# Shaping a minibinder against a PaaI family thioesterase

A phenylalanine on an accessible β-strand marked the binding site of this target, a PaaI family thioesterase from Desulfogranum. All structures and effects on binding described here were computed, not measured.

Target sequence: MKVRNSNYMQDVETVFREATFIRELGIKLVTVEPGRCLAEVEVIPAHLQHLHRVHGGVISSLAGHAALGAAISVAAEGDVLVAPEFTFQMFRGVDSGLLQTKAQVIKGGALLIFTEAEVFYNDAAGEHLIAKGNFTFTRAR

Starting binder, 65 residues: DDDDDEGLKLTVTTTVEPDPDDPNGGRIYTVTVTTPPDSEVFIDSILKHLYKADVKDEFVFVDDN

Folding the sequences together gives this model.
Amino acid sequence: MKVRNSNYMQDVETVFREATFIRELGIKLVTVEPGRCLAEVEVIPAHLQHLHRVHGGVISSLAGHAALGAAISVAAEGDVLVAPEFTFQMFRGVDSGLLQTKAQVIKGGALLIFTEAEVFYNDAAGEHLIAKGNFTFTRAR
Amino acid sequence: DDDDDEGLKLTVTTTVEPDPDDPNGGRIYTVTVTTPPDSEVFIDSILKHLYKADVKDEFVFVDDN
């Protein structure tokens, strides 16, 4: 993936640090590289919905913000990205542990950046896919 | 400030389908979110809006078996 912004790592770190909602959920950047972003969140009781499962909003927020990180990593310097749409699928409920997301750019077009993020639950047996989203970004004018 | 949640108009569509590969009858929830035409909405604002809104239980998994 071609780098168009030599400061992309710092820019991604900044959006994880400065997005108050994302920080309040405890979502943390793990790594970013051109066209890819890994983030994680440790489940806490505040994340649980009324049936004692992690709220889909937590899972989608993890995926969506990492997708933004991946998109920033291939965007031009100074681009401000907005999201006209996304689709998110939830396959499996979870109630605890560490959730990780792997976001990647599928196509970095001149106008639109298409991304995908998969969310995994990790336990002693390994990594288990629990959700997947497709996020579209474009430049704010 | 969270007050702008009331001004953010999203189209949210939720479908629930049986997972054909899950022998325990698990379900797949699909949520599609679209912003209004010509809007410039940041992803974290959308995510916050959906998280804070008690709009349908489309983000709730009730069966993972």

That phenylalanine, target Phe86, met both a strand and a helix of the binder. The binder's third strand paired with the target backbone from Pro84 to Met90, while its helix laid Ile43, Ile46, Leu47 and Leu50 against the ring. Each mutant was made from the parent sequence, meaning the best design up to that point.

## 1. I46V/K48W/D57N

In the binder's helix, Ile46 rested on target Phe86 and Lys48 on target Phe21, while loop residue Asp57 grazed target His50. With these changes, the complex was predicted to be far less stable, and the parent was kept. No reliable pose emerged, so the cause remained unclear.

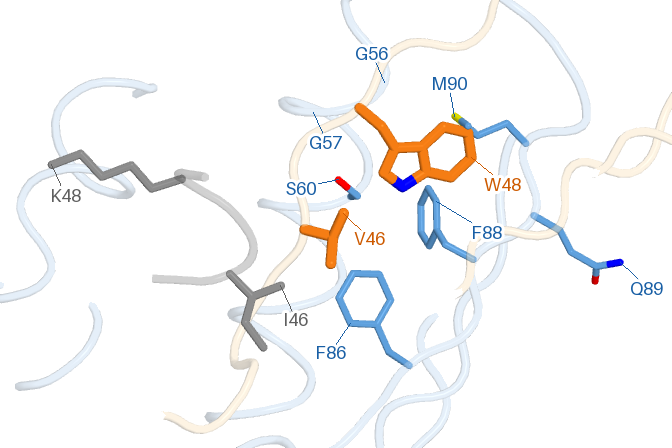
I46V and K48W laid onto the parent's pose near target Ser60, Phe86 and Phe88, with old side chains gray, new ones orange and target residues blue. In every panel, a dashed line is a polar contact in that particular model; the description keeps to bonds found in a majority of the models.

## 2. V33F/E40I/V41T

Binder strand residue Val33 paired with target Phe86. In the following loop, Glu40 lay against target Val82, Ala140 and Arg141, and Val41 shared a backbone hydrogen bond with target Ala83. Once the changes were introduced, the predicted interaction weakened, and they were dropped. The mutant could not be placed with confidence; crowding by its larger Phe33 was one possibility.

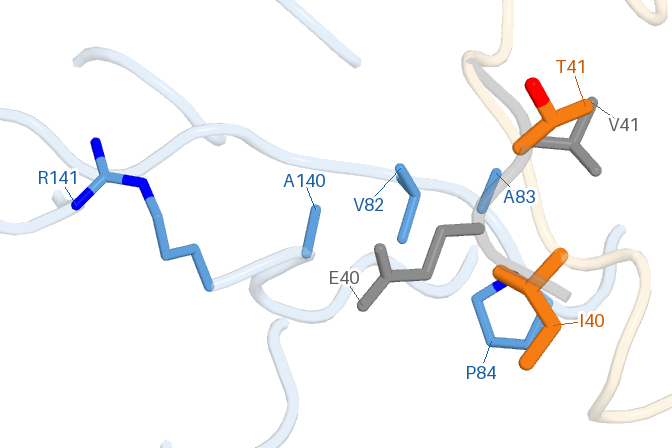
E40I and V41T beside target Val82, Ala83 and Arg141.

## 3. T34R/F61L/D63K

Binder strand residue Thr34 brushed target Pro84 and Glu85. In the binder's C-terminal tail, Phe61 leaned on target Met90, and Asp63 had no lasting partner. When the changes were applied, modelled contact strengthened, and this mutant became the parent.

Arg34 formed a salt bridge with target Glu85, and binder Asp44 gained a hydrogen bond to target His65. Leu61 only skimmed the target, and Lys63 stayed free. The new polar pairs plausibly helped, although no change was tested alone.

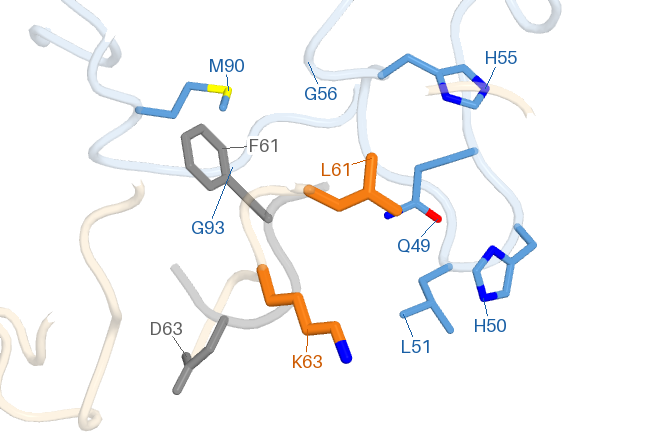
F61L and D63K near target Gln49, Gly56 and Met90.

## 4. T35V/V55N

Just past the binder's strand, Thr35 hydrogen-bonded to the backbone of target Pro84; in the tail, Val55 lightly touched target His55. The mutant complex was computed to be much less stable, and the parent stood. With no trustworthy pose, the loss could not be traced to the missing hydroxyl or to the new asparagine.

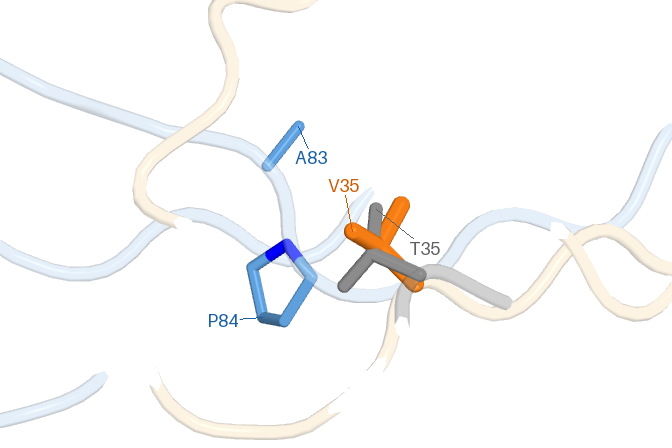
T35V beside target Ala83 and Pro84.

## 5. F42G/K56F/D64V

Binder loop residue Phe42 sat on target Val80 and Val82, whereas tail residues Lys56 and Asp64 made no steady contact. Once these changes were made, the predicted interaction strengthened, and all were carried forward.

Phe56 settled against target Gly56, Gly57, Ser60, Phe88 and Met90. Val64 reached target Arg92, Val94, Tyr121 and His128 and made a backbone hydrogen bond with target Gly93. Replacing charged groups with nonpolar ones probably anchored the tail, outweighing the packing that Gly42 gave up.

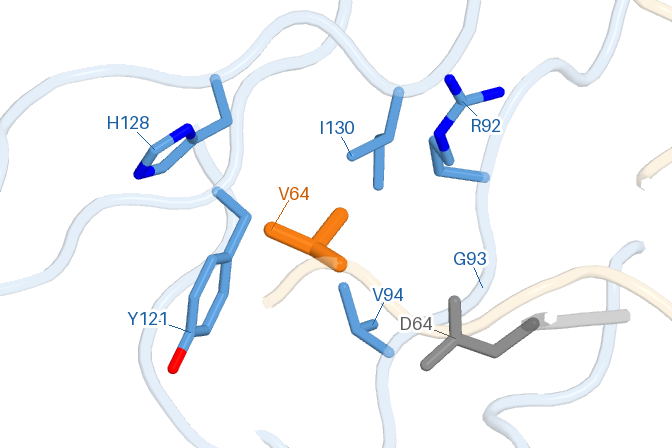
D64V near target Val94, Tyr121 and His128, with the old binder laid onto the new pose.

## 6. D22P/R34Y/D54N

Binder loop residue Asp22 formed a salt bridge with target Arg92, Arg34 now simply rested on target Glu85, and Asp54 grazed target His55. With the changes applied, predicted contact persisted about unchanged, so the parent remained. Each replacement kept the same neighbour, suggesting that these charges were dispensable.

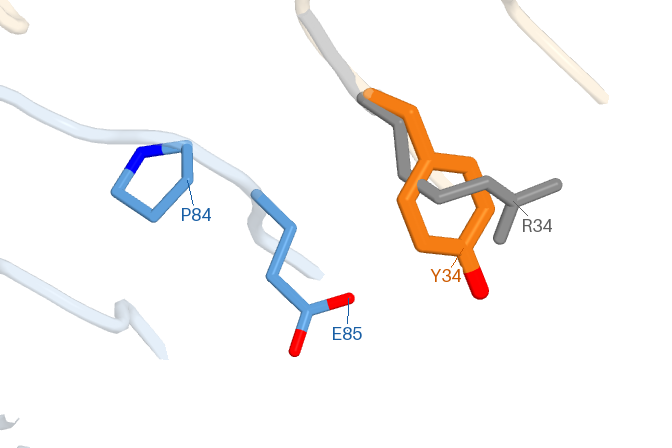
R34Y beside target Pro84 and Glu85.

## 7. K9G/Y29L/V62P

Lys9, in the binder's second strand, had no steady partner. Binder Tyr29 and Val62 made backbone hydrogen bonds with target Met90 and Gly93, respectively. With these changes, the complex was predicted to be more stable, giving a new parent sequence.

Both backbone bonds survived. Leu29 added packing on target Met90, and Pro62 added a backbone hydrogen bond to target Arg92. A better nonpolar fit and a tail stiffened by proline may each have contributed.

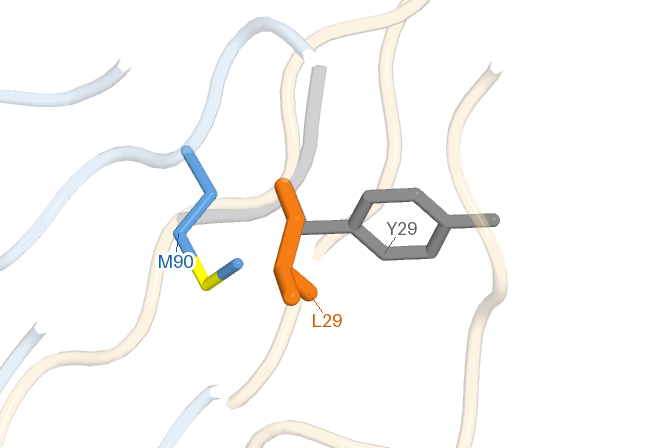
Y29L beside target Met90.

## 8. T35A/E40K/F59V

Binder Thr35 bonded to target Pro84, Glu40 by now only brushed the target around Arg141, and Phe59 in the tail had no lasting contact. Once the changes were introduced, the computed interaction was essentially unaltered, and they were not kept. Ala35 preserved the backbone bond and packing, so the threonine hydroxyl appeared unnecessary.

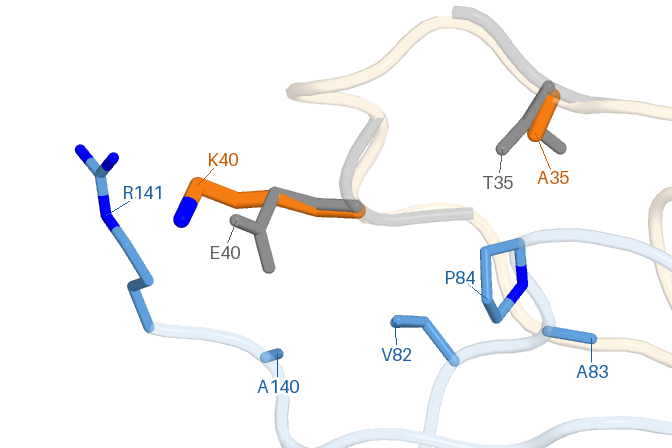
T35A and E40K near target Val82, Pro84 and Arg141.

## 9. T35W/E40K/L47S

Binder Thr35 and Glu40 were changed again, along with helix residue Leu47, which lay on target Ser60, Ser61 and Gly64. Contact was predicted to weaken sharply, and the parent was retained. No dependable pose was found. Since E40K had just been tolerated, suspicion fell on the bulky tryptophan or the loss of leucine's nonpolar surface.

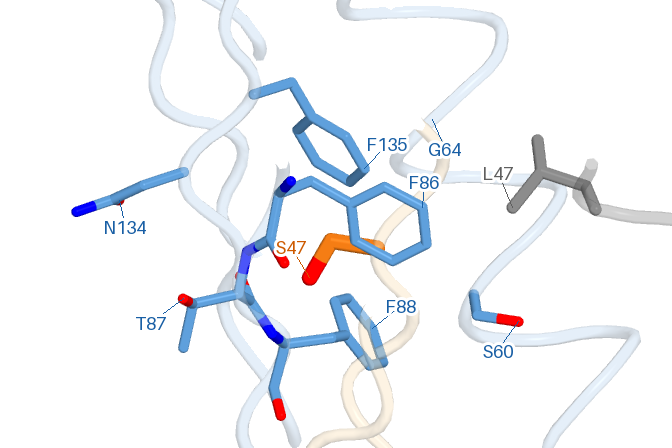
L47S laid onto the parent's pose near target Ser60, Gly64 and Phe86.

## 10. T32Y/I43W

Binder strand residue Thr32 hydrogen-bonded to target Thr87. Helix residue Ile43 filled a pocket of target Gly64, Leu68, Ala83, Phe86, Phe135 and Phe137. The modelled complex became far less stable, and the changes were discarded.

Trp43 occupied the same pocket, but binder Asp44 lost its hold on target Ile22 and His65, as though the large ring had shifted the helix. Tyr32 also traded a hydrogen bond for packing, so either change could have been costly.

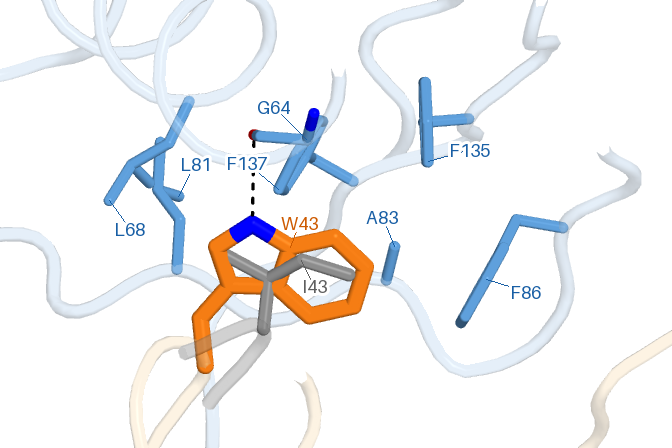
I43W among target Leu68, Phe86, Phe135 and Phe137.

## 11. L29Q/K63P/V64N

Binder Leu29 lay on target Met90. In the tail, Lys63 now had a salt bridge to target Asp95 and a backbone bond to target Arg92, while Val64 nestled among target Val94, Tyr121, His128 and Ile130. Once the changes were made, the predicted interaction weakened, leaving the parent in place.

Gln29 kept its contacts, but Pro63 touched only target Arg53, and Asn64 came away. A polar amide probably suited that largely nonpolar patch poorly, and proline may have disturbed the tail's backbone bonding.

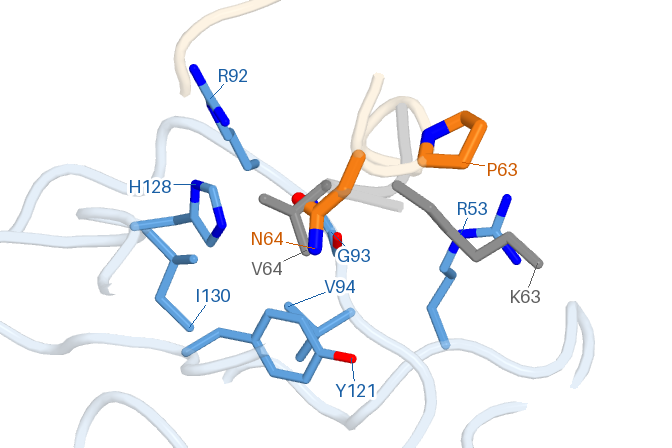
K63P and V64N near target Arg53, Val94 and Tyr121.

## 12. T35P/K63L

Binder Thr35 paired with target Pro84, and Lys63 bridged to target Asp95 while lying near the like charge of target Arg53. When both were changed, computed contact held about steady, and the parent was kept.

Pro35 lost the hydrogen bonds but packed along target Ala83 to Glu85. Leu63 lay on target Arg53, Val94 and Asp95, where relief from repulsion may have offset the lost salt bridge.

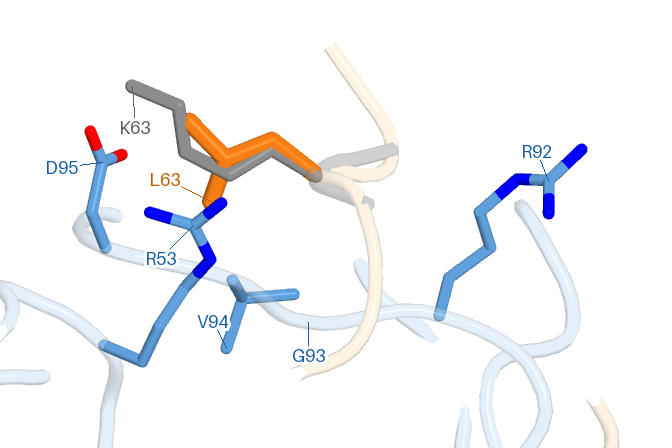
K63L beside target Arg53, Val94 and Asp95.

## 13. T30Y/L47A

Binder strand residue Thr30 hydrogen-bonded to target Gln89, and Leu47 covered Ser60, Ser61 and Gly64 on a target helix. With these changes, the complex was expected to be much less stable, and neither was adopted.

Tyr30 packed on target Thr87 and Gln89 without that bond. Ala47 touched only target Phe21 and Ser61, and binder Asp44 parted from target His65. Together with mutant 9, this suggested that position 47 needed a sizeable side chain.

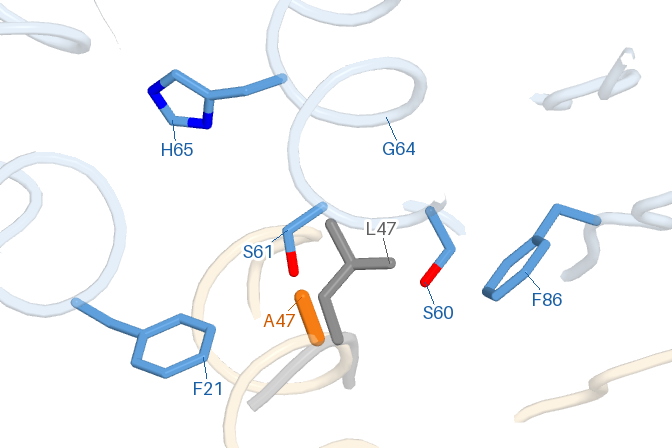
L47A near target Phe21, Ser61 and Gly64.

## 14. I28E/I43Y/D57T

Binder strand residue Ile28 rested on target Phe91, Ile43 filled its pocket, and Asp57 hydrogen-bonded to target His55 and Gly56. Once the changes were introduced, the modelled interaction weakened greatly, and the parent stood. No reliable pose was available to explain it, although a second poor result with an aromatic at position 43 hinted at a size limit.

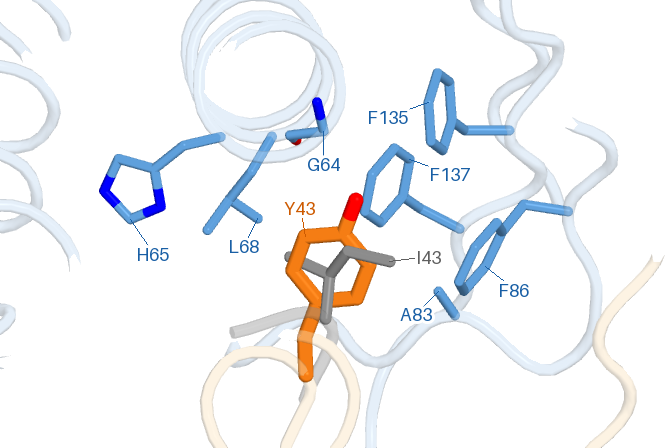
I43Y near target Leu68, Phe86 and Phe137.

## 15. L29F/V33A

In the binder's strand, Leu29 and Val33 paired with and packed against target Met90 and Phe86, respectively. When the changes were applied, predicted contact strengthened, and both entered the parent sequence.

The new residues kept those contacts, while binder Leu47 reached target Phe86 and binder Tyr51 reached target Val58. Aromatic rings pack well against methionine, and the smaller Ala33 may have let the helix settle, but the two effects were not separated.

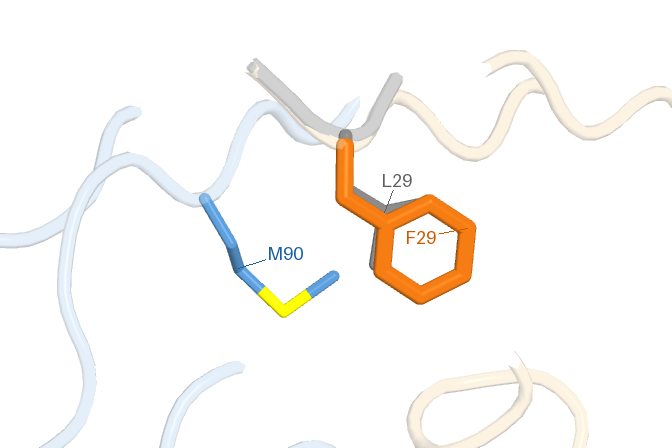
L29F beside target Met90.

## 16. R34K/I43L/L47M

Binder Arg34 lay on target Glu85, while Ile43 and Leu47 both touched target Gly64 and Phe86. The mutant complex was predicted to be about as stable as before, so the parent remained. Lys34 made only glancing contact, but Leu43 and Met47 retained most of the packing. These helix positions apparently accepted nonpolar side chains of similar size.

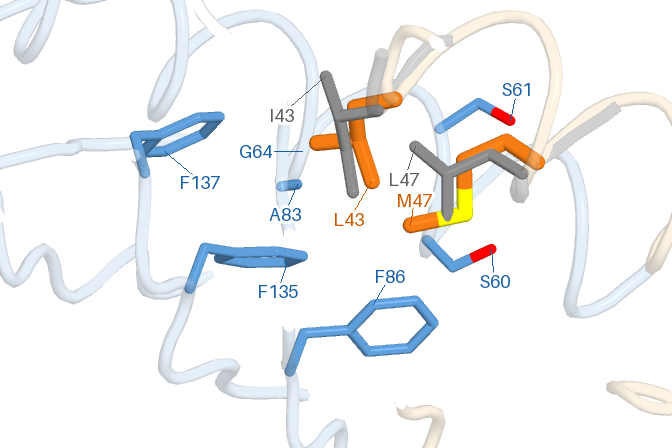
I43L and L47M among target Ser60, Phe86 and Phe135.

## 17. F29W/F56L/L61I

Binder Phe29 lay on target Met90, Phe56 spanned target Gly56, Gly57, Ser60, Phe86 and Phe88, and Leu61 ran along target Met90 to Arg92. Once the changes were made, the computed interaction weakened markedly, and they were dropped.

Trp29 kept its contacts, Ile61 lost a backbone bond to target Arg53, and Leu56 reached only the target glycines. Leucine was perhaps too small to bridge the target's helix and strand, though the other changes may have added to the loss.

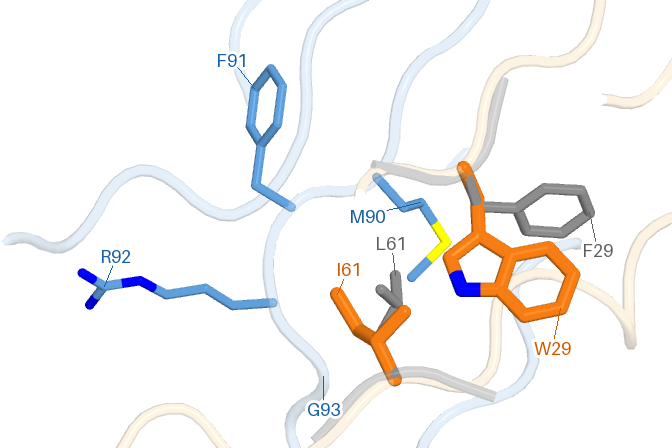
L61I and F29W near target Met90, Phe91 and Arg92.

## 18. D44G/K48E/F56Y

Binder Asp44 touched target Ile22 and bonded to target His65, Lys48 rested on target Phe21, and Phe56 reached target Phe86 and Phe88. With the changes applied, contact was predicted to weaken greatly, and the parent was kept.

Glu48 still met target Phe21, but Gly44 lost contact. Tyr56 hydrogen-bonded to target Ser60 and left the target's Phe86 and Phe88 rings. The new bond seemingly could not repay the lost contacts, and glycine may also have loosened the helix.

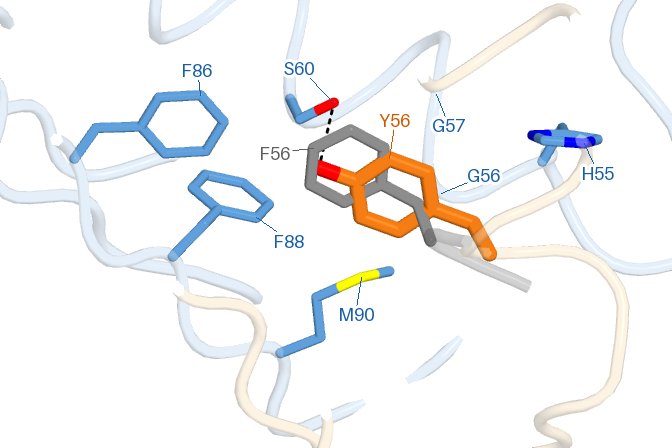
F56Y near target Ser60, Phe86 and Phe88.

## What the target wanted from a binder

Mutant 15 was the best design, with predicted binding far better than at the start. It combined the changes of mutants 3, 5, 7 and 15.

Final sequence: DDDDDEGLGLTVTTTVEPDPDDPNGGRIFTVTARTPPDSEVGIDSILKHLYKADVFDEFVLPKVN

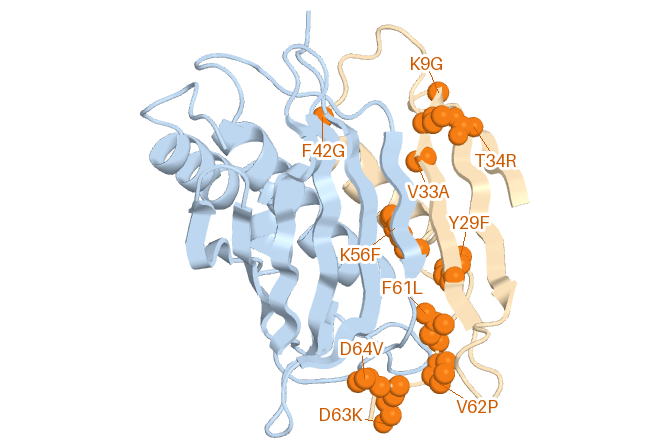
The final complex, with the target pale blue, the binder pale orange and side chains that differ from the start as orange spheres.

The predictions favored a binder strand paired with target Pro84 to Met90, best with phenylalanine at position 29 and alanine at 33 together. In the binder's helix they favored medium-sized nonpolar residues at 43 and 47 around target Phe86, supported by Asp44 at target His65 and Tyr51 near target Phe21. In the tail they favored Phe56 between the target's helix and strand, and Val64 on the patch around target Tyr121. Charges at binder positions 22, 34 and 63 appeared replaceable.

Because changes came in groups, the things to avoid were inferences: large aromatics at binder position 43, small residues at 47, glycine at 44, leucine or tyrosine at 56, and a polar residue at 64.